Designing a minibinder against a eukaryotic phenol acid carboxylase

Phenol acid carboxylase target: MFLSNKAPTPPLPRFQTNTPLDSTFDKDIRDTHLIYDHDAEDAQGRPEKWRYEMWFFSEDRIVYAIHGGPMAGRVNYQTATYQCIRPGELWQVNWLEETGTVCSLVYDIPKQKISTLISFSRGHWENPGAAHGDKRNPGDLARWRVLARFGNHSERFMLSEQANIVENFKGRGHLEPIKKDALTF

Starting binder: MDEMAEFLARFTEEQRRAIIRFLDAIAENRDNDLTEDFIEELDELIDDLPDNLPEEDIKELLQVYAEERR

Predicted complex (target, then binder):
């Protein structure tokens, strides 16, 4: 063991960013609600749309729902980090999920397009139904955390997709709001 | 609870204790708001679950538990 058992060192932050949030966040991002369609394929290789819904809730939270594709039925909120690539034009949004899945999303405002990297844990990818529910329910949260245990760090399904934004408006729409400090993890 | 007993019979005594502690913690917090204390406890409870417990067994366990609490 390389770590000492004596004097406690404060734990490192679980989420770290050294870059201040760009001042255009309120104009470009806050309270924006996107519905977007990924051009994807079903199990037989036939074209299929995977519809996602994303609400940029606050400077450190997103709220989302998945309506199409293998993850359809998942509703969630997460701690997220926003990064401004170019004010008014390009933003990146990154988050980690209790299922062990890692996401990065680029929002292209002029083109109204989304580009994503989703690194699914093996547990999440192989058991999408078990990732349904609401983390405010202790049983659902516990199940999601158990999914993160399956597979090793390299047993991931890597999904790189682009989507067209089909609706863009302000407000919650039909998504349930969360507390500003709603817990994750 | 006949379904839970049948499920648990598939595991060793040590595994059953870890699973029961996990389920008890979930049941005790069922009606509570999510807290940092529960999240920390959940980390420890999940770490205590057997490493080789099949995914299907855990999924079935959580489903049987939810039905019993209905």
């Amino acid at each position: 063991m390389f770590l000492s058992n004596k004097a406690p060192t404060p734990p490192l932050p679980r989420f770290q960013t050294n870059t201040p949030l760009d001042s255009t966040f309120d104009k470009d991002i806050r309270d924006t609600h996107l519905i977007y369609d990924h051009d994807a394929e079903d199990a037989q290789g036939r074209p299929e749309k995977w519809r996602y819904e994303m609400w940029f809730f606050s400077e450190d939270r997103i709220v989302y729902a998945i309506h199409g594709g293998p993850m359809a039925g998942r509703v969630n909120y997460q701690t997220a980090t926003y990064q401004c690539i170019r004010p008014g034009e390009l933003w990146q949004v990154n988050w980690l999920e209790e299922t062990g899945t890692v996401c990065s999303l680029v929002y292209d405002i002029p083109k109204q397009k989304i580009s994503t990297l989703i690194s699914f844990s093996r547990g999440h990818w192989e058991n999408p139904g078990a990732a349904h529910g609401d983390k405010r329910n202790p049983g659902d949260l516990a199940r999601w955390r158990v999914l993160a245990r399956f597979g090793n760090h390299s047993e991931r399904f890597m999904l790189s997709e682009q989507a067209n934004i089909v609706e863009n408006f302000k407000g919650r729409g039909h998504l349930e709001p969360i507390k500003k400090d709603a817990l994750t993890f | 609870m006949d379904e839970m007993a049948e499920f648990l019979a598939r595991f060793t005594e040590e595994q059953r204790r870890a699973i029961i502690r996990f389920l008890d913690a979930i049941a005790e917090n069922r009606d509570n708001d999510l807290t940092e204390d529960f999240i920390e406890e959940l980390d420890e409870l999940i770490d205590d679950l057997p490493d080789n417990l099949p995914e299907e067994d855990i999924k079935e366990l959580l489903q049987v538990y939810a039905e019993e609490r209905r």

All structures and binding effects described here were computed, and none was measured.

1. The first mutant had lysine in place of the binder's Ala66, on helix 4, and the prediction was, in short, far worse. Alanine had made no steady contact, and the mutant could not be placed reliably on the target. Repulsion from the target's nearby Arg143 was conceivable, but the contacts did not explain the loss.

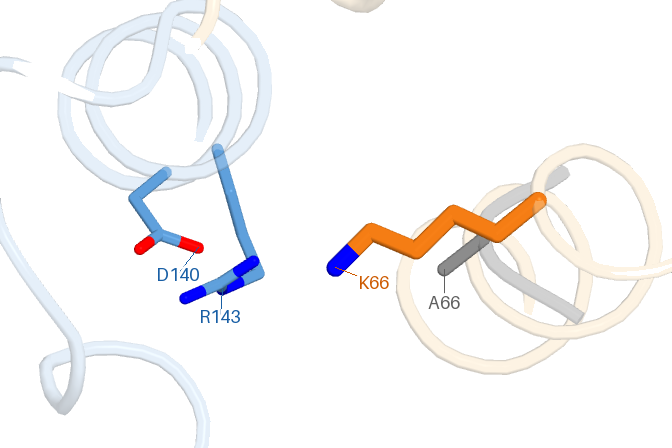
Lysine (orange) in place of Ala66 (gray), overlaid on the earlier pose, with target residues Asp140 and Arg143 in blue. Each close-up shows one of several predicted models, with close polar atoms joined by dashes; the text goes by what most predictions agree on, which may be fewer bonds.

2. Alanine in place of Leu42, on binder helix 3, gave a large computed loss. Leucine had rested against the target's Leu141 and Ala142, and without it no convincing binding mode emerged. A methyl group was probably too short to cover that nonpolar patch.

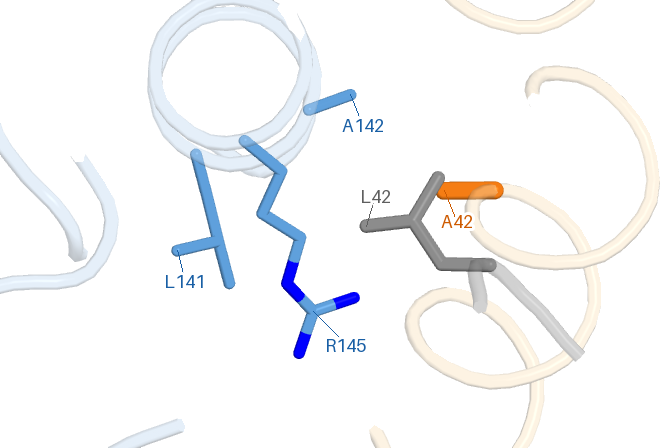
Alanine in place of Leu42, with the target's Leu141, Ala142 and Arg145.

3. With tryptophan in place of Phe22, on binder helix 2, predicted binding fell steeply. The phenyl ring had lain against the target's Ala142, whereas the mutant's position was uncertain. I suspected that the larger indole did not fit so close to the target helix.

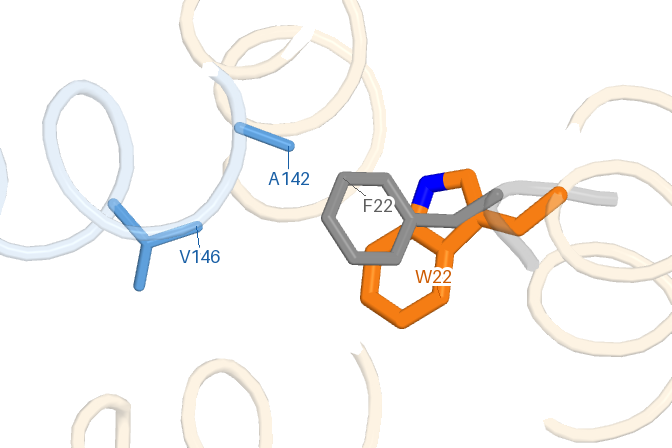
Tryptophan in place of Phe22, superimposed on the earlier pose beside the target's Ala142 and Val146.

4. Asparagine in place of Ile46, on binder helix 3, was expected to compromise binding severely. Isoleucine had packed against the target's Arg145, Val146 and Arg149, with a backbone hydrogen bond to Arg149; the mutant gave no trustworthy complex. A polar amide presumably made a poor partner for valine and the arginines' aliphatic stems.

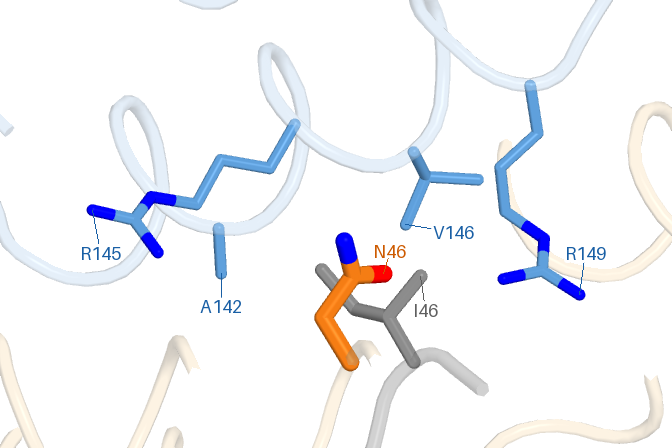
Asparagine in place of Ile46, among the target's Ala142, Arg145, Val146 and Arg149.

5. This mutant combined glutamine in place of Asn29, on binder helix 2, with isoleucine in place of Leu34, in the following loop. The pair was predicted to stabilize binding and became the best design so far. Asparagine had only grazed the target's Pro138, but both new side chains packed against it, and Ile34 kept leucine's contact with target Leu141. The binder also shifted: its Asp47 gained a salt bridge to target Arg149, its Ile46 lost the backbone hydrogen bond there, and its Leu62 took over from Ile58 against target Val146. Better coverage of the proline ring may have helped, though neither replacement could be credited alone.

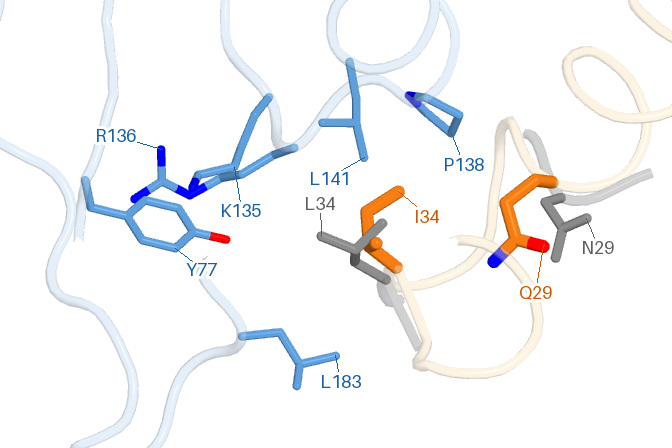
Glutamine in place of Asn29 and isoleucine in place of Leu34, with target residues including Pro138, Leu141 and Leu183.

6. Tryptophan in place of Phe22 was tried on this new binder, and the prediction came down to two words: much worse. Phenylalanine now touched both Ala142 and Val146 of the target, and enlarging it again left no dependable pose, consistent with a snug site.

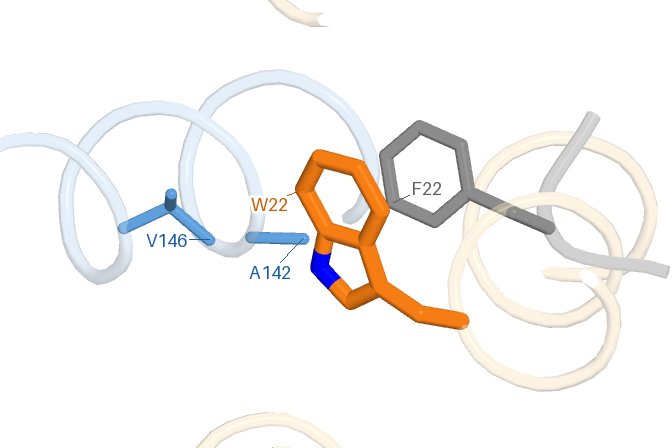
Tryptophan in place of Phe22, next to the target's Ala142 and Val146.

7. For arginine in place of Leu62, on binder helix 4, the computed verdict was a heavy loss. Leucine had sat against the target's Arg143 and Val146, while the mutant had no well-defined placement. Putting a positive charge on a nonpolar contact, beside another arginine, was the likely cause.

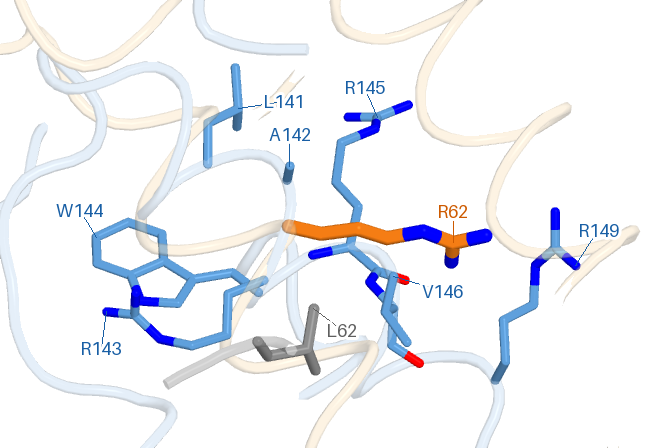
Arginine in place of Leu62, overlaid on the earlier pose, with target residues including Arg143 and Val146.

8. With glutamine in place of Arg69, near the end of binder helix 4, modelled binding moved upward, and the replacement was carried forward. Arginine had held no steady contact, glutamine merely brushed the target's Arg143, and the binder's Leu42 lost a contact with target Arg145. Those contacts hardly explained a gain, but removing positive charge near an arginine-rich surface might have.

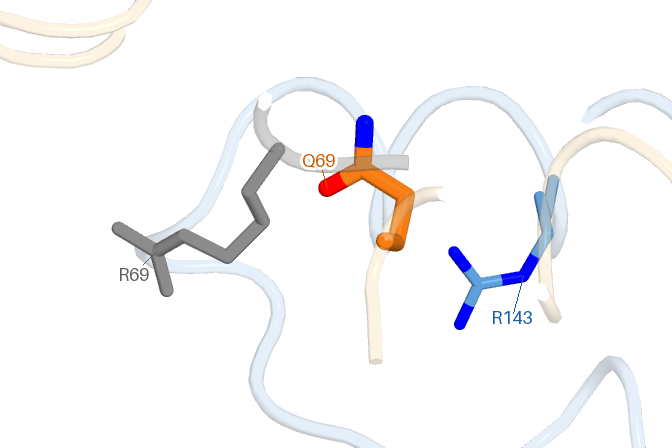
Glutamine in place of Arg69 near the target's Arg143, with the earlier binder superimposed on the new pose.

9. Tryptophan in place of Phe22, now in the binder carrying Gln69, was expected to weaken binding greatly. This time the indole settled against the target's Ala142 and Val146, just as phenylalanine had. The unchanged partners offered no explanation, although excess bulk remained my reading of all three attempts.

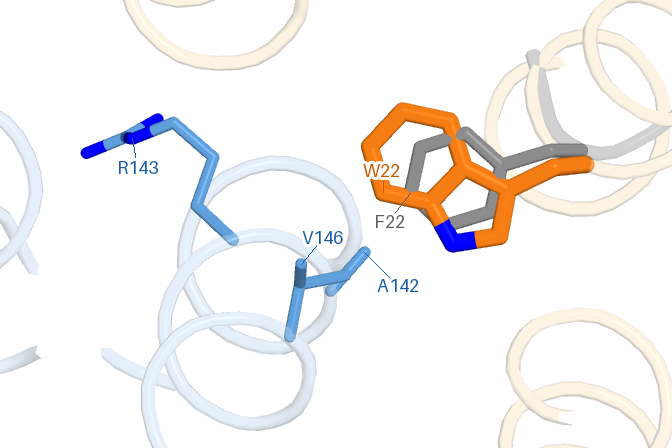
Tryptophan in place of Phe22, with the target's Ala142, Arg143 and Val146.

10. Glycine in place of the binder's Gln29 came with valine in place of its Ala66, a combination computed to be strongly destabilizing for binding. Gln29 had covered target Pro138 and Ala66 had lightly touched target Arg143; the mutant could not be positioned with confidence. Glycine removed a packing side chain, and both newcomers are poorer helix formers, so either could have been responsible.

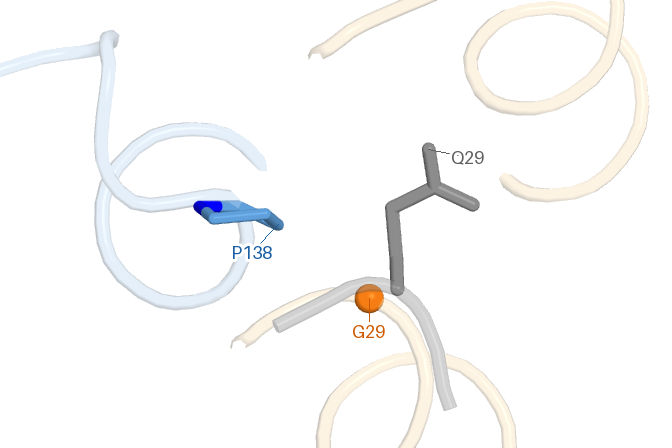
Glycine in place of Gln29, beside the target's Pro138.

11. Isoleucine in place of Pro50, on binder helix 3, gave a prediction I would sum up as far better, and this became the best design so far. Proline had no steady contact by this stage, whereas isoleucine leaned on the target's Arg149. It plausibly covered the arginine's aliphatic stem, and restoring a backbone NH may also have steadied the helix.

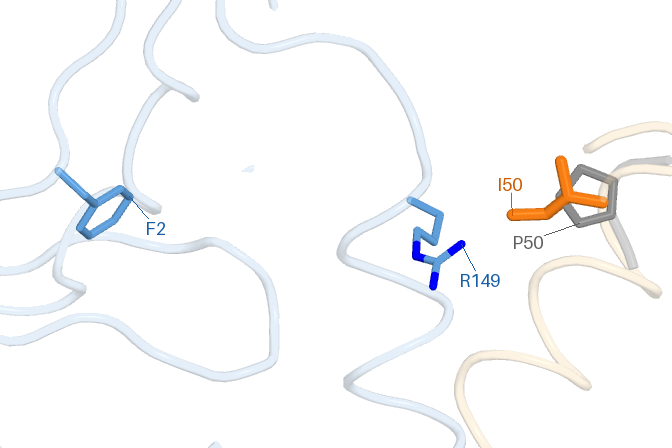
Isoleucine in place of Pro50, with the target's Phe2 and Arg149.

12. Tryptophan in place of Ile34 and aspartate in place of Thr35, both in the binder's loop, drew a neutral computed verdict and were not kept. Tryptophan gave up target Pro138, retained Leu141, and reached Lys135 and Leu183, hydrogen bonding to the lysine's backbone. Aspartate, like threonine, only skimmed target Leu183, while the binder's Ile39 picked up target Arg145. The new contacts may simply have offset the lost one.

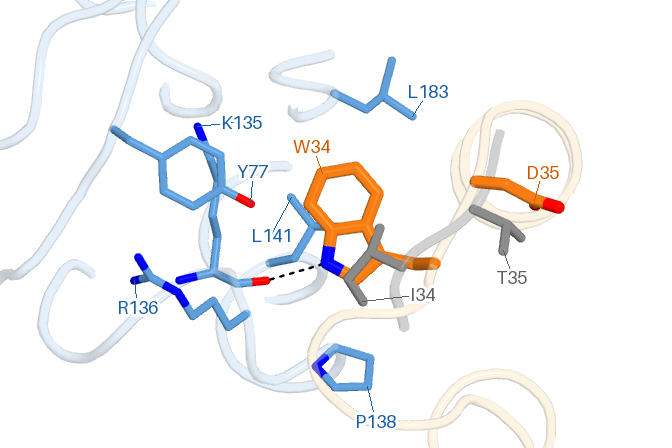
Tryptophan in place of Ile34 and aspartate in place of Thr35, with target residues including Lys135, Pro138, Leu141 and Leu183.

13. With valine in place of the binder's Ile50, predicted binding moved neither up nor down appreciably, so isoleucine stayed. Valine met the target's Arg149 as isoleucine had, suggesting that a smaller branched aliphatic side chain was enough.

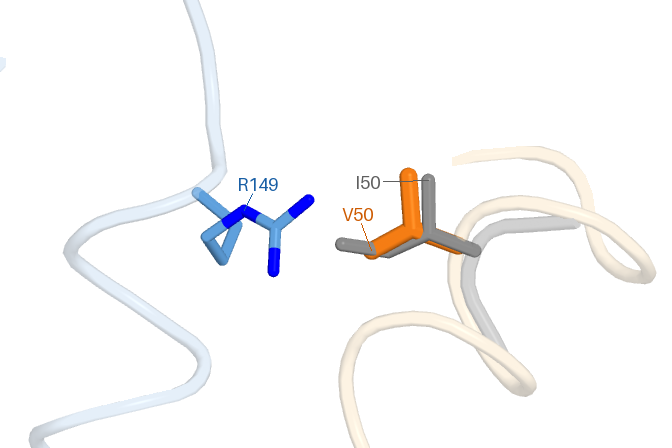
Valine in place of Ile50, alongside the target's Arg149.

14. Valine in place of the binder's Ile50, together with lysine in place of its Ala66, was expected to leave binding essentially untouched, and neither was retained. Valine preserved the contact with target Arg149. Where alanine had no steady partner, lysine hydrogen bonded to the backbone of target Gly129 but approached the positive charge of target Arg143, effects that perhaps cancelled. Since valine alone had been neutral, lysine appeared tolerated here, and its cost in the starting binder probably depended on the surrounding design.

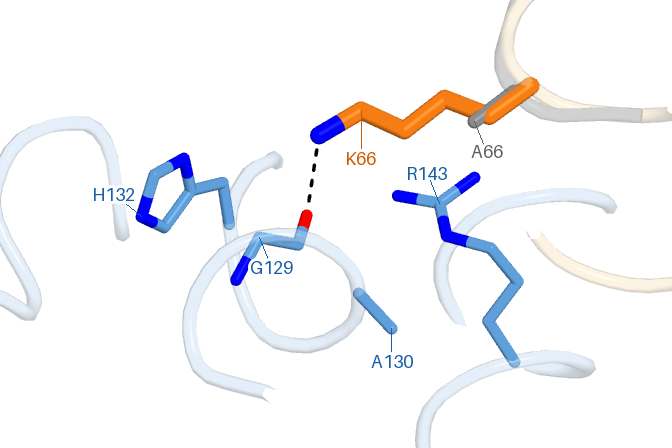
Lysine in place of Ala66, with the target's Gly129, Ala130, His132 and Arg143.

15. Proline in place of both Ile50 and Glu55, on binder helices 3 and 4, was predicted to destabilize binding badly. Position 50 lost its hold on target Arg149. Glu55 had formed a salt bridge with target Arg122, despite lying near target Glu126; proline kept its contact with target Phe150 and added Asn127 and Leu147. The binder's Lys59 lost both its salt bridge to target Glu126 and its proximity to Arg122. Binder Ile58 moved from target Phe150 to Val146, and binder Leu62 reached target Gly139. Undoing the earlier gain at position 50 could have accounted for the drop, leaving the effect of Pro55 unresolved.

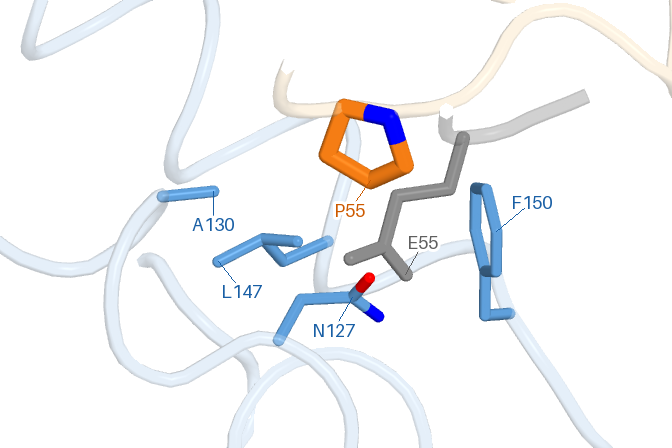
Proline in place of Glu55 near the target's Asn127, Ala130, Leu147 and Phe150, with the earlier binder overlaid on the new pose.

16. For leucine in place of Ile58, on binder helix 4, the prediction was, in a word, neutral, and isoleucine remained. Leucine kept the contact with target Phe150 and added Val146. The binder's Leu62 also gained target Leu147 and Phe150, and its Tyr65 gained target Arg143. The similar side chain apparently rearranged the packing without improving it.

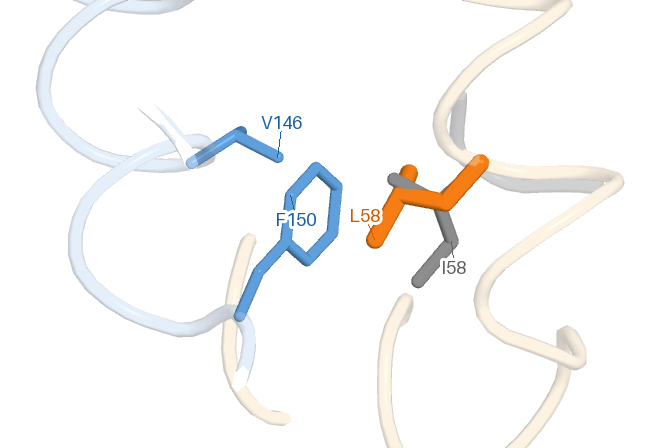
Leucine in place of Ile58, with the target's Val146 and Phe150.

The best design overall carried four replacements, Gln29, Ile34, Ile50 and Gln69. It had a confidently modelled interface and was predicted to bind far better than the starting binder.

Final binder: MDEMAEFLARFTEEQRRAIIRFLDAIAEQRDNDITEDFIEELDELIDDLIDNLPEEDIKELLQVYAEEQR

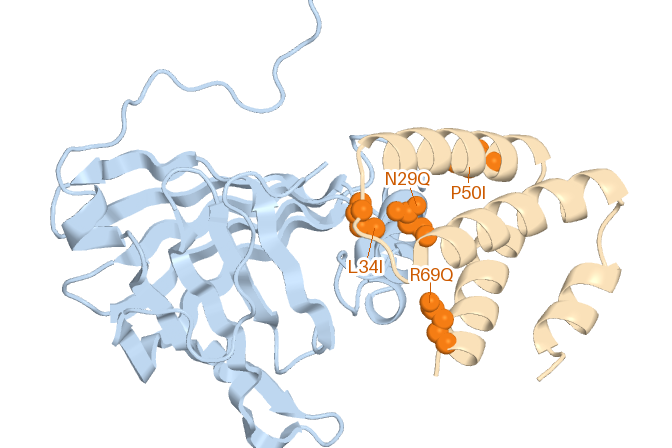
The final complex, with the target pale blue, the binder pale orange and the side chains changed from the start as orange spheres.

The predictions favored nonpolar side chains fitted along the target from Pro138 to Phe150. On the binder, Phe22, Leu42, Ile46 and Leu62 appeared to carry the core, around target Ala142 and Val146. Binder position 50 did well with isoleucine or valine against target Arg149, and the binder's Gln29 and Ile34 were favored as a pair over target Pro138. Around this core, binder Asp43, Asp47 and Glu55 paired with target Arg145, Arg149 and Arg122, respectively, although none of these bridges was tested alone. Neutral glutamine was preferred to arginine at binder position 69.

The predictions argued against enlarging the binder's Phe22 to tryptophan, trimming Leu42, making Ile46 polar, putting positive charge at position 62 or returning proline to position 50. Lysine at binder position 66 was at best tolerated, and extra contacts from positions 34 and 58 brought no computed benefit.